The surface this antibody Fv covered was made of two helical stretches and the loop between them, on a double-stranded DNA-binding domain-containing protein from Sarcocystidae. All structures and binding outcomes here were computed, and none was measured. Residues are numbered sequentially along each chain, without an antibody numbering scheme, and binder residues are labelled heavy or light.

Target sequence: MQPEEFAAAARGGFGGDAEKAKAAEAQEAMRQQMEEQRRIMLRAVLTPEAQERLHRIQLVKADKAREVETLILQSAQRGRIADKVDEATLIELLQQTSAATAAKNQPKVTVRLGL

Starting binder: VH: EVQLQQSGPELVKPGASVKMSCKASGYTFTSSIIHWVKQKPGQGLEWIGYINPKNGDTKYNEKFKGKATLTSDKSSSTAYMELSSLTSEDSAVYYCARLPLFDYWGQGTLVTVSA VL: DIVMTQSPATLSVTPGDRVSLSCRASQSVDNVLHWYRQKSHESPRLLIKYANKLESGIPSRFSGSGSGSDFTLSINSVEPEDVGVYYCQNDWNDPTTFGSGTKLEIK

In silico complex, binder last:
Amino acid sequence: MQPEEFAAAARGGFGGDAEKAKAAEAQEAMRQQMEEQRRIMLRAVLTPEAQERLHRIQLVKADKAREVETLILQSAQRGRIADKVDEATLIELLQQTSAATAAKNQPKVTVRLGL
Amino acid sequence: EVQLQQSGPELVKPGASVKMSCKASGYTFTSSIIHWVKQKPGQGLEWIGYINPKNGDTKYNEKFKGKATLTSDKSSSTAYMELSSLTSEDSAVYYCARLPLFDYWGQGTLVTVSA
Amino acid sequence: DIVMTQSPATLSVTPGDRVSLSCRASQSVDNVLHWYRQKSHESPRLLIKYANKLESGIPSRFSGSGSGSDFTLSINSVEPEDVGVYYCQNDWNDPTTFGSGTKLEIK
């Protein structure tokens, strides 16, 4: 066994753990960067009042808030939003989702996509 | 509640022009793009263009440039489409719509071009 | 322009059948694909936006799948009220374009 092969074998378990930890750290940093870019884009397309309302919804119903954010960002990227989304427009979007939520509160079992 | 109320049916002669309206209510008129869509009898849907009522910017399907003219009036919350140099090919139902962030369509304006 | 091809042109079914409607784009539209139903003498109504997101108020028997250039609208148990023409829409680029439609009928 060559000295370098022995040293590589000796570090294999430790070196492999260090490489996995570095890869995990890099992946987490990229994820955090993507979330920061998302926040920047949302600030650009929402009025301050709408951003505050959406933040409050995020505290109670994170999945609903995330879905509405995604719809807004996709529409903005396609040039389908005339102006910044104000609080009244945001409430309209949330009410559309609330109609689906109200249906879920009834004693019927339904499977809905894109809620 | 959100409504897009379109003007009534038009019976017009070849070579004339027609101007139809789409009155918005129940939301901030300048917050959403207004699209116009053509449907000939028994046929599918064809996009004409849109207007941004905030700033008056328009975009047209190349097929309809020179045929359709889109305008809007913020003070009356009304979008307009004028069709010029009418032929039998222009006989159709014409819809205005907010798409797709919100699914609200006008009821349609029937245009019949007849000698 | 992105051409949207729908098949079949007409689909005749019995209530309770599971059906699938196909929409194919001439080039990728990512997930920016919407589905509408138009009943006789009515305006179109949005069913599914962004390929798979069910619009508020639409029954859960409707679902959408696919991405890129191949998309499917599914109805897991057709009801008589589902009669109409179904259109897909490319909204990825301008001009936004519609398919030619699939007419759903009851036998």

In the starting model, heavy Leu101 and Phe102 of CDR-H3 lay against the target's helices, around Leu71 and Leu93, with light Tyr50 alongside. The target's loop offered Arg78 and Arg80 mainly to the light chain, and Ala82 and Asp83 to the heavy chain. Each trial was compared with the parent sequence, meaning the best design up to that point.

The first trial combined heavy Y27W and I33W, and predicted affinity turned out lower. In CDR-H1, heavy Tyr27 had only grazed target Glu92, while heavy Ile33 had rested against target Arg80 and Ala82. The variant could not be placed reliably. An indole may have been too bulky beside the loop, but either tryptophan could have been responsible.

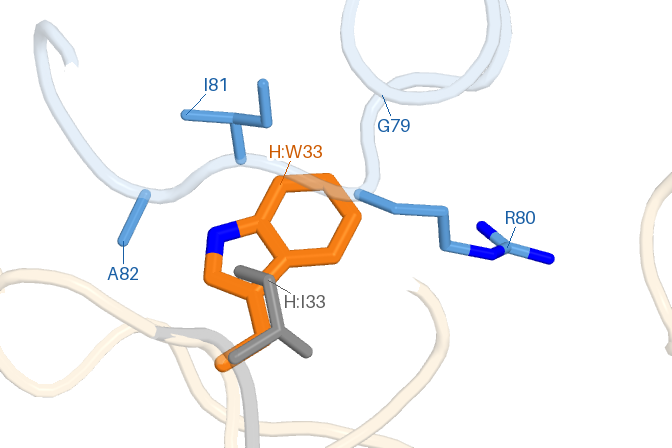
Heavy I33W overlaid on the parent's pose near target Arg80 and Ala82, with the old side chain gray, the new one orange and target residues blue. Only one of the repeated predictions is pictured each time, with dashes for its possible hydrogen bonds; a bond that most other predictions lack is treated as absent in the text.

After heavy F102H with light D91N, modelled affinity stood far below the parent's. Heavy Phe102 had lain across target Thr89, Glu92, Leu93 and Gln96, and light Asp91 in CDR-L3 had formed a salt bridge with target Arg80. No dependable complex emerged. A smaller, more polar ring and a lost charge were both plausible costs, which this trial could not separate.

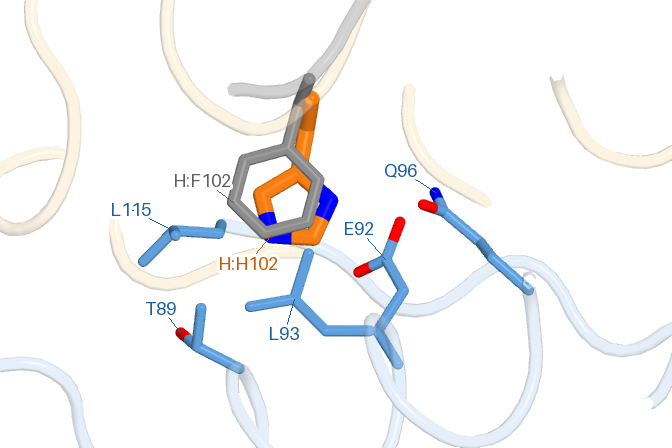
Heavy F102H with target Thr89, Glu92, Leu93 and Gln96.

With heavy R98F, interaction with the target was predicted to be disfavoured. Heavy Arg98 in CDR-H3 had made a salt bridge to target Glu92, which phenylalanine cannot do. The variant's pose was uncertain, but this single mutation suggested that the charge pair mattered.

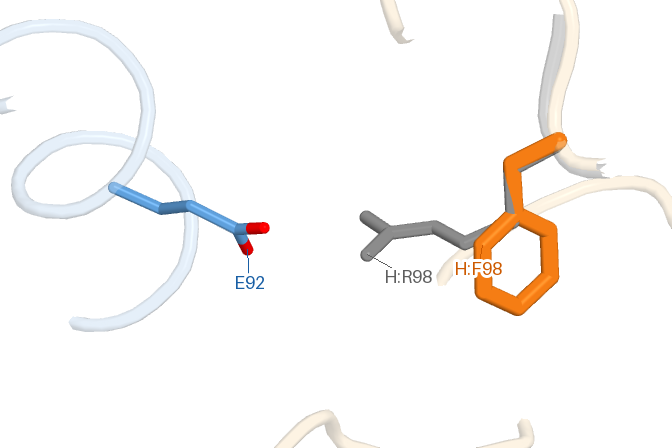
Heavy R98F overlaid on the parent's pose beside target Glu92.

The light K53L variant was expected to bind about as tightly as the parent. Neither lysine nor leucine at this CDR-L2 position kept a steady hold on the target. The binder shifted and brought heavy Pro100 against target Arg80, with no net benefit.

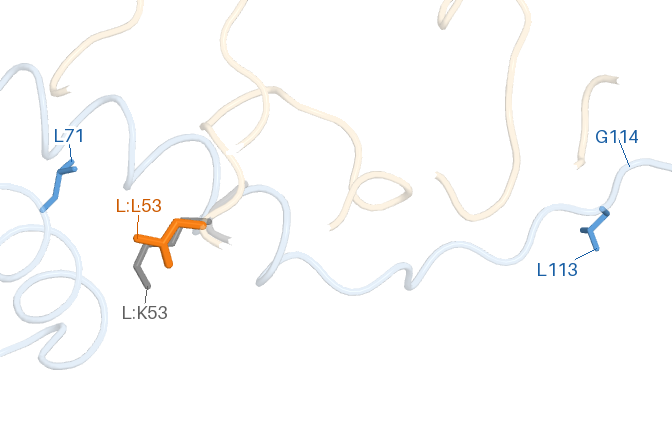
Light K53L with target Leu71, Leu113 and Gly114.

Predicted affinity after light V32T was essentially unchanged. Light Val32 in CDR-L1 had leaned on target Arg78, whereas threonine, similar in shape but more polar, lost that contact as the pose moved. The contact was apparently dispensable.

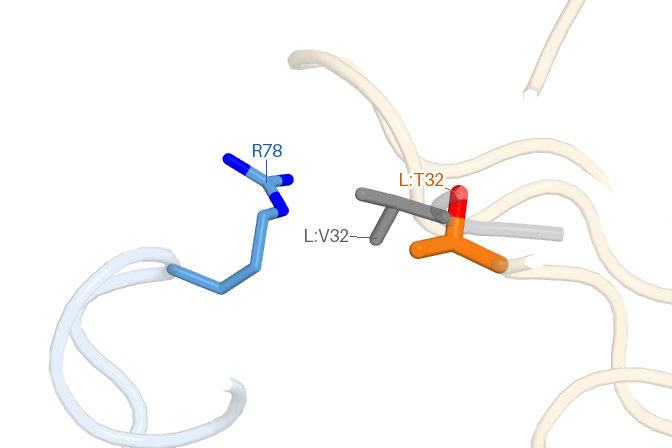
Light V32T beside target Arg78.

Following heavy N52D, computed affinity turned out much lower. Heavy Asn52 in CDR-H2 had sat against target Ala82 and hydrogen-bonded to its backbone, and the variant found no convincing pose. Aspartate has nearly the same shape, so the likely problem was chemical: it lacks the amide hydrogen-bond donor and brings negative charge close to target Asp83.

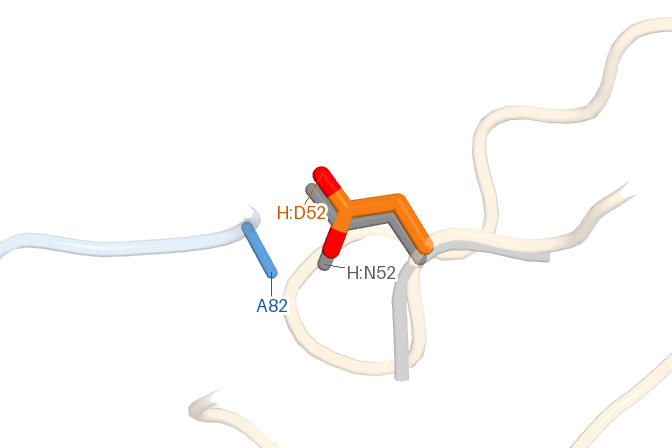
Heavy N52D beside target Ala82.

Heavy I33E with light E55Y left predicted affinity far below the parent's. The first mutation put a carboxylate where isoleucine had covered target Arg80 and Ala82, and the second put a large ring where light Glu55 in CDR-L2 had brushed target Gln96. The complex could not be modelled with confidence. Burying a charge may have been costly even near an arginine, though the tyrosine could also have been at fault.

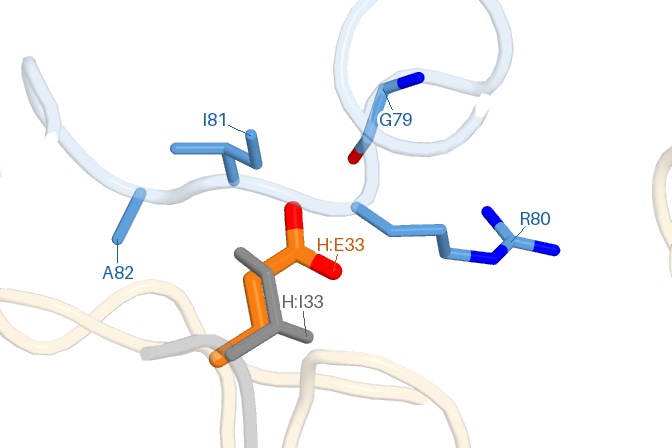
Heavy I33E overlaid on the parent's pose near target Gly79 to Ala82.

Under heavy Y27H and Y50H together, the modelled interaction was largely unaffected. Heavy His27 met target Ala88 in place of the tyrosine's faint contact with Glu92, and heavy His50 in CDR-H2 stayed marginal near target Arg80. In the shifted pose, heavy Ser31 and Pro53 reached target Ala82 and heavy Pro100 reached Arg80, yet these additions brought no clear gain.

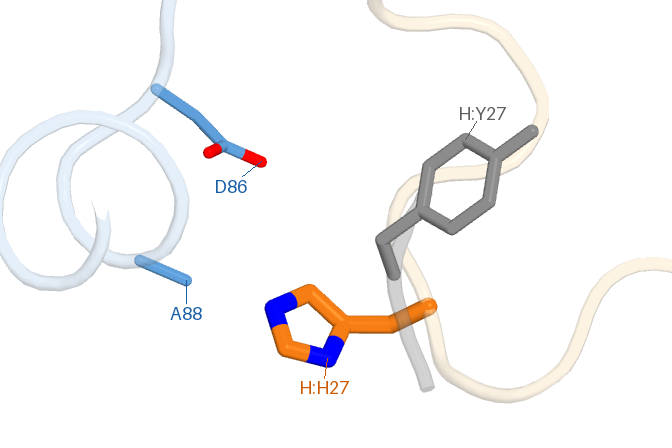
Heavy Y27H near target Asp86 and Ala88, with the old binder overlaid on the new pose.

The light T96D variant was predicted to bind much like the parent. Light Thr96 in CDR-L3 had scarcely reached target Arg80, and the aspartate formed a salt bridge with it as the pose adjusted. That arginine already had light Asp91 and Asp94 as partners, so another acid perhaps only repaid the cost of shedding its water.

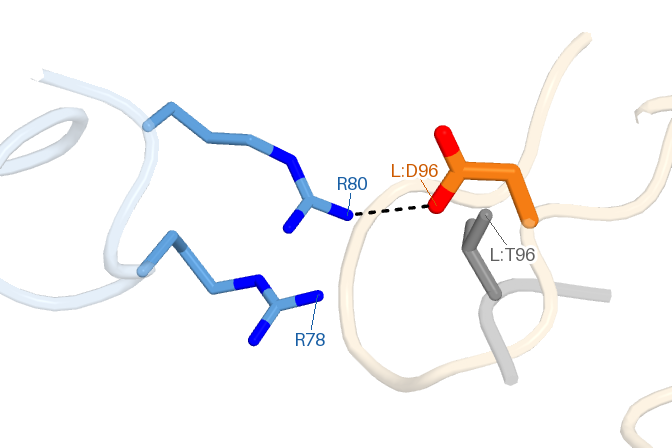
Light T96D with target Arg78 and Arg80.

Expected affinity after light D91G was also about unchanged. Glycine gave up the salt bridge to target Arg80 and a backbone hydrogen bond to target Arg78, while the binder moved and light Lys53 met target Leu71. This acid therefore seemed expendable. That cast more suspicion on heavy F102H in the earlier pair, although glycine and asparagine need not behave alike.

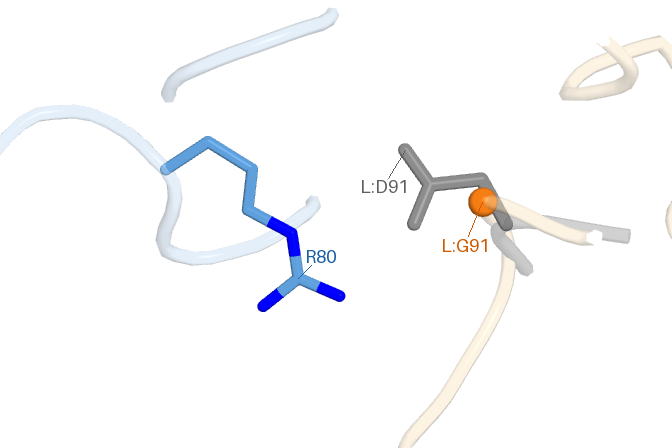
Light D91G beside target Arg80.

Following heavy I33A and K54T, predicted affinity came out about the same, despite a considerable rearrangement. Heavy Ala33 traded the isoleucine's side-chain contacts for a backbone hydrogen bond with target Arg80. In CDR-H2, heavy Thr54 bonded to the backbone of target Ala82, replacing the lysine's salt bridge to Asp83. Heavy Ser31, His35 and Pro53 gained interactions with the same loop, while light Lys49 left target Leu71 and light Asp94 lost its salt bridge to Arg80. Gains and losses apparently cancelled.

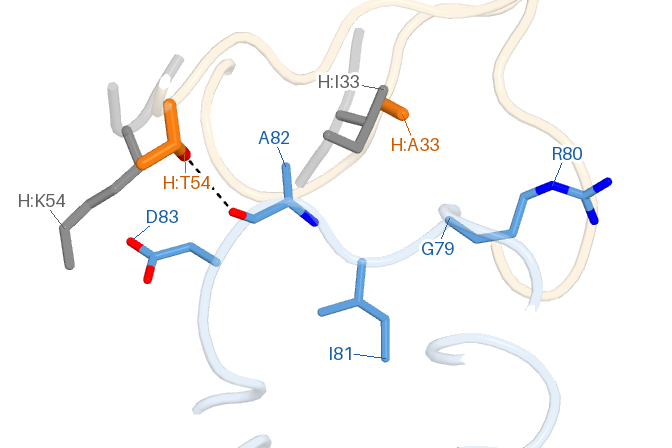
Heavy I33A and K54T along target Gly79 to Asp83.

After heavy S31I with N52Y, computed affinity stood far beneath the parent's, and no trustworthy pose was found. Heavy Ser31 in CDR-H1 had skimmed target Ala82, Asp83 and Thr89, and heavy Asn52 had bonded to the Ala82 backbone. Either larger side chain could have crowded the loop, though the result fitted the earlier hint that the asparagine's amide was needed.

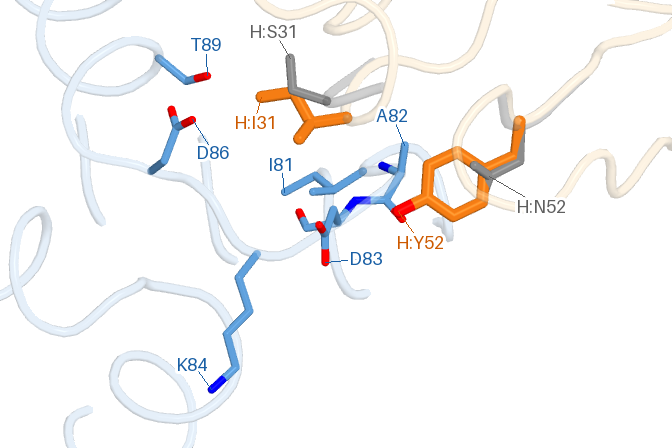
Heavy S31I and N52Y overlaid on the parent's pose near target Ala82, Asp83 and Thr89.

With light K53L and E55Q together, interaction was predicted to be favoured, and this variant became the parent sequence. The pose shifted, light Leu53 settled against target Leu71 where the lysine had lacked a steady contact, and light Gln55 turned the glutamate's faint touch into a hydrogen bond with target Gln96. Heavy Tyr104 also bonded to Gln96, and light Ser56 added hydrogen bonds to the backbone of target Gln95 and Gln96. Since K53L alone had made little difference, the gain presumably required the glutamine, alone or in concert with the leucine. A neutral amide, able to both donate and accept, may have suited this polar patch.

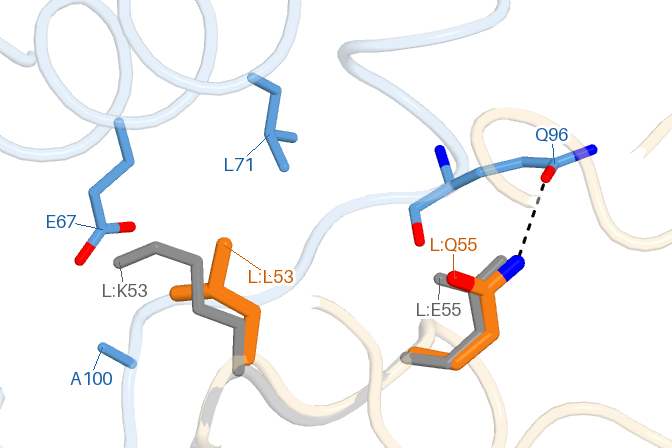
Light K53L and E55Q near target Leu71 and Gln96, with the old binder overlaid on the new pose.

Adding heavy T28R and I33L gave a design expected to bind more tightly, and both mutations were carried forward. Heavy Thr28 in CDR-H1 had made no lasting contact, whereas the arginine formed salt bridges with target Asp83 and Asp86. Heavy Leu33 kept the isoleucine's contacts with target Arg80 and Ala82. The new charge pairing was the more visible explanation, but neither mutation was tested alone.

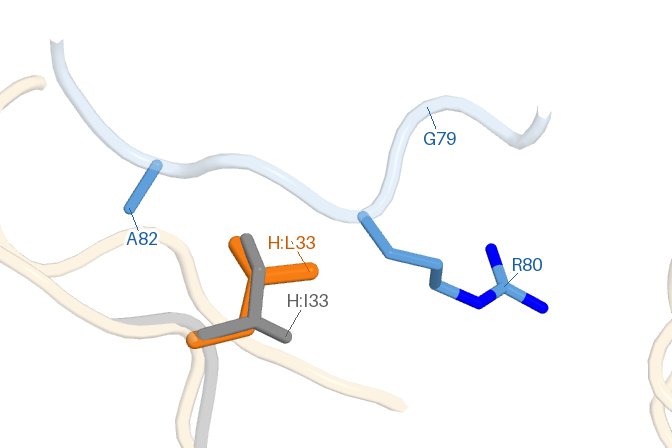
Heavy I33L near target Gly79, Arg80 and Ala82, with the old binder overlaid on the new pose.

Modelled affinity after light Q55S and N93W was little changed, so the parent stayed. Light Gln55 had only brushed target Gln96 in this parent's model, and serine lost steady contact altogether. In CDR-L3, light Trp93 reached target Arg78 no better than the asparagine had, while heavy Leu101 picked up target Ile81. The earlier benefit at light 55 may thus have owed more to removing the acid than to a particular hydrogen bond.

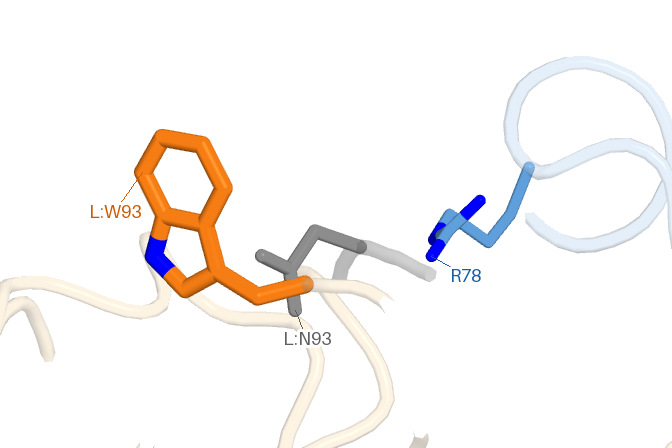
Light N93W beside target Arg78.

Following light D94N, predicted affinity turned out higher, and the mutation joined the parent sequence. This CDR-L3 residue exchanged its salt bridge with target Arg80 for a hydrogen bond. The backbone of light Asn93 also bonded to Arg80, and light Trp92 came to rest against target Arg78, although light Asp91 lost its backbone bond to Arg78. With Asp91 still supplying a countercharge, a neutral amide may have been cheaper to bury and let the CDR sit better.

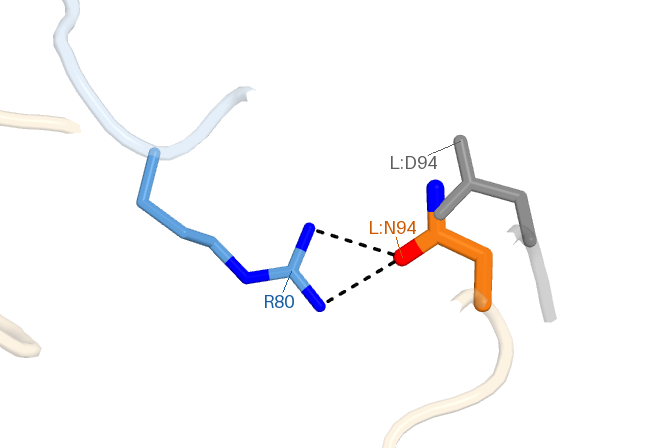
Light D94N beside target Arg80.

After light N52D, expected affinity stood about level with the parent's, and the mutation was not kept. Light Asn52 in CDR-L2 had no consistent target contact, and the aspartate only just reached target Lys104. It was probably too peripheral for its charge to count.

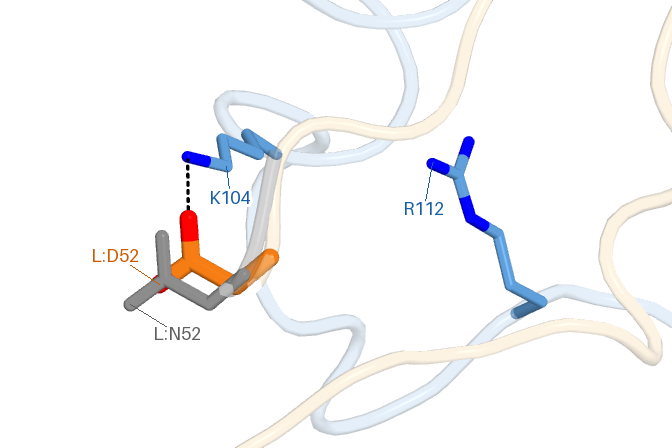
Light N52D with target Lys104 and Arg112.

Under light L53I, the predicted interaction was more or less unaffected, and the leucine was retained. Isoleucine sat more firmly against target Glu67 and Leu71, which leucine had only skirted in the parent's model, and light Gln55 and Ser56 regained hydrogen bonds to target Gln96. The contacts did not explain why no gain followed.

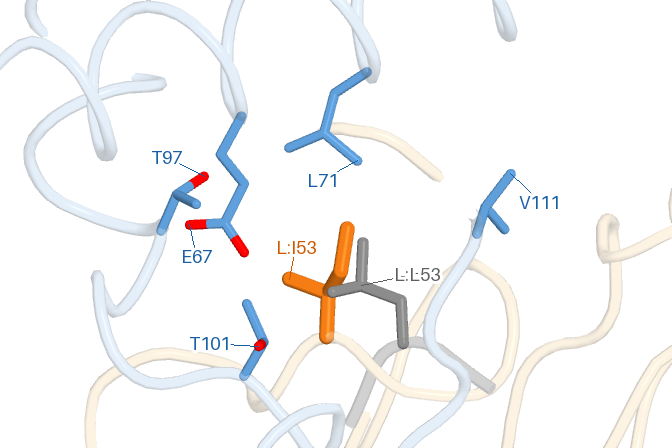
Light L53I with target Glu67 and Leu71.

The best design overall carried heavy T28R and I33L with light K53L, E55Q and D94N. Its interface was modelled with confidence, and it was predicted to bind far better than the starting design.

Final binder: VH: EVQLQQSGPELVKPGASVKMSCKASGYRFTSSLIHWVKQKPGQGLEWIGYINPKNGDTKYNEKFKGKATLTSDKSSSTAYMELSSLTSEDSAVYYCARLPLFDYWGQGTLVTVSA VL: DIVMTQSPATLSVTPGDRVSLSCRASQSVDNVLHWYRQKSHESPRLLIKYANLLQSGIPSRFSGSGSGSDFTLSINSVEPEDVGVYYCQNDWNNPTTFGSGTKLEIK

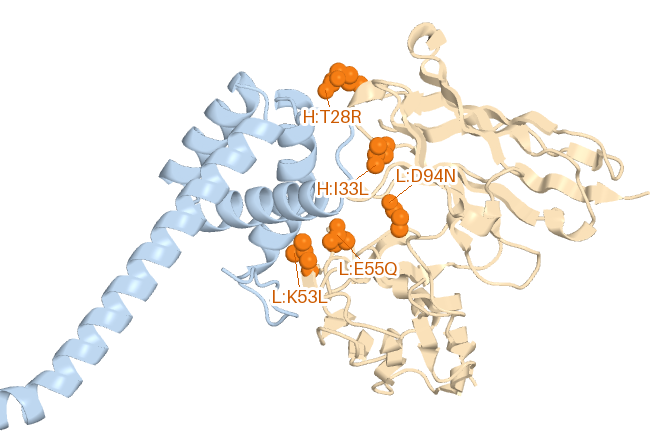
The whole final complex, with the target pale blue, the binder pale orange and the side chains that differ from the start as orange spheres.

On the target's helices, the predictions favoured nonpolar and aromatic cover. Heavy Leu101, heavy Phe102 and light Tyr50 provided it around Leu71, Ser75 and Leu93, although none was tested alone. Target Glu92 appeared to want a positive partner, heavy Arg98. Near target Leu71 and Gln96, the preferred combination was an aliphatic residue at light 53 and a neutral polar one at light 55.

Along the target's loop, the predictions favoured an amide at heavy 52 for the Ala82 backbone, a modest aliphatic side chain at heavy 33, and positive charge facing Asp83 and Asp86, supplied by heavy Arg28 and Lys54. Target Arg80 was best served by one acid, light Asp91, supported by neutral hydrogen bonds from light Asn93 and Asn94, with light Trp92 against target Arg78. Extra acid around Arg80 brought no predicted gain. The clearest things to avoid were aspartate at heavy 52 and phenylalanine at heavy 98. On the weaker evidence of paired mutations, the predictions also argued against bulk or negative charge at heavy 33, large side chains at heavy 31 and 52, and a polar ring at heavy 102.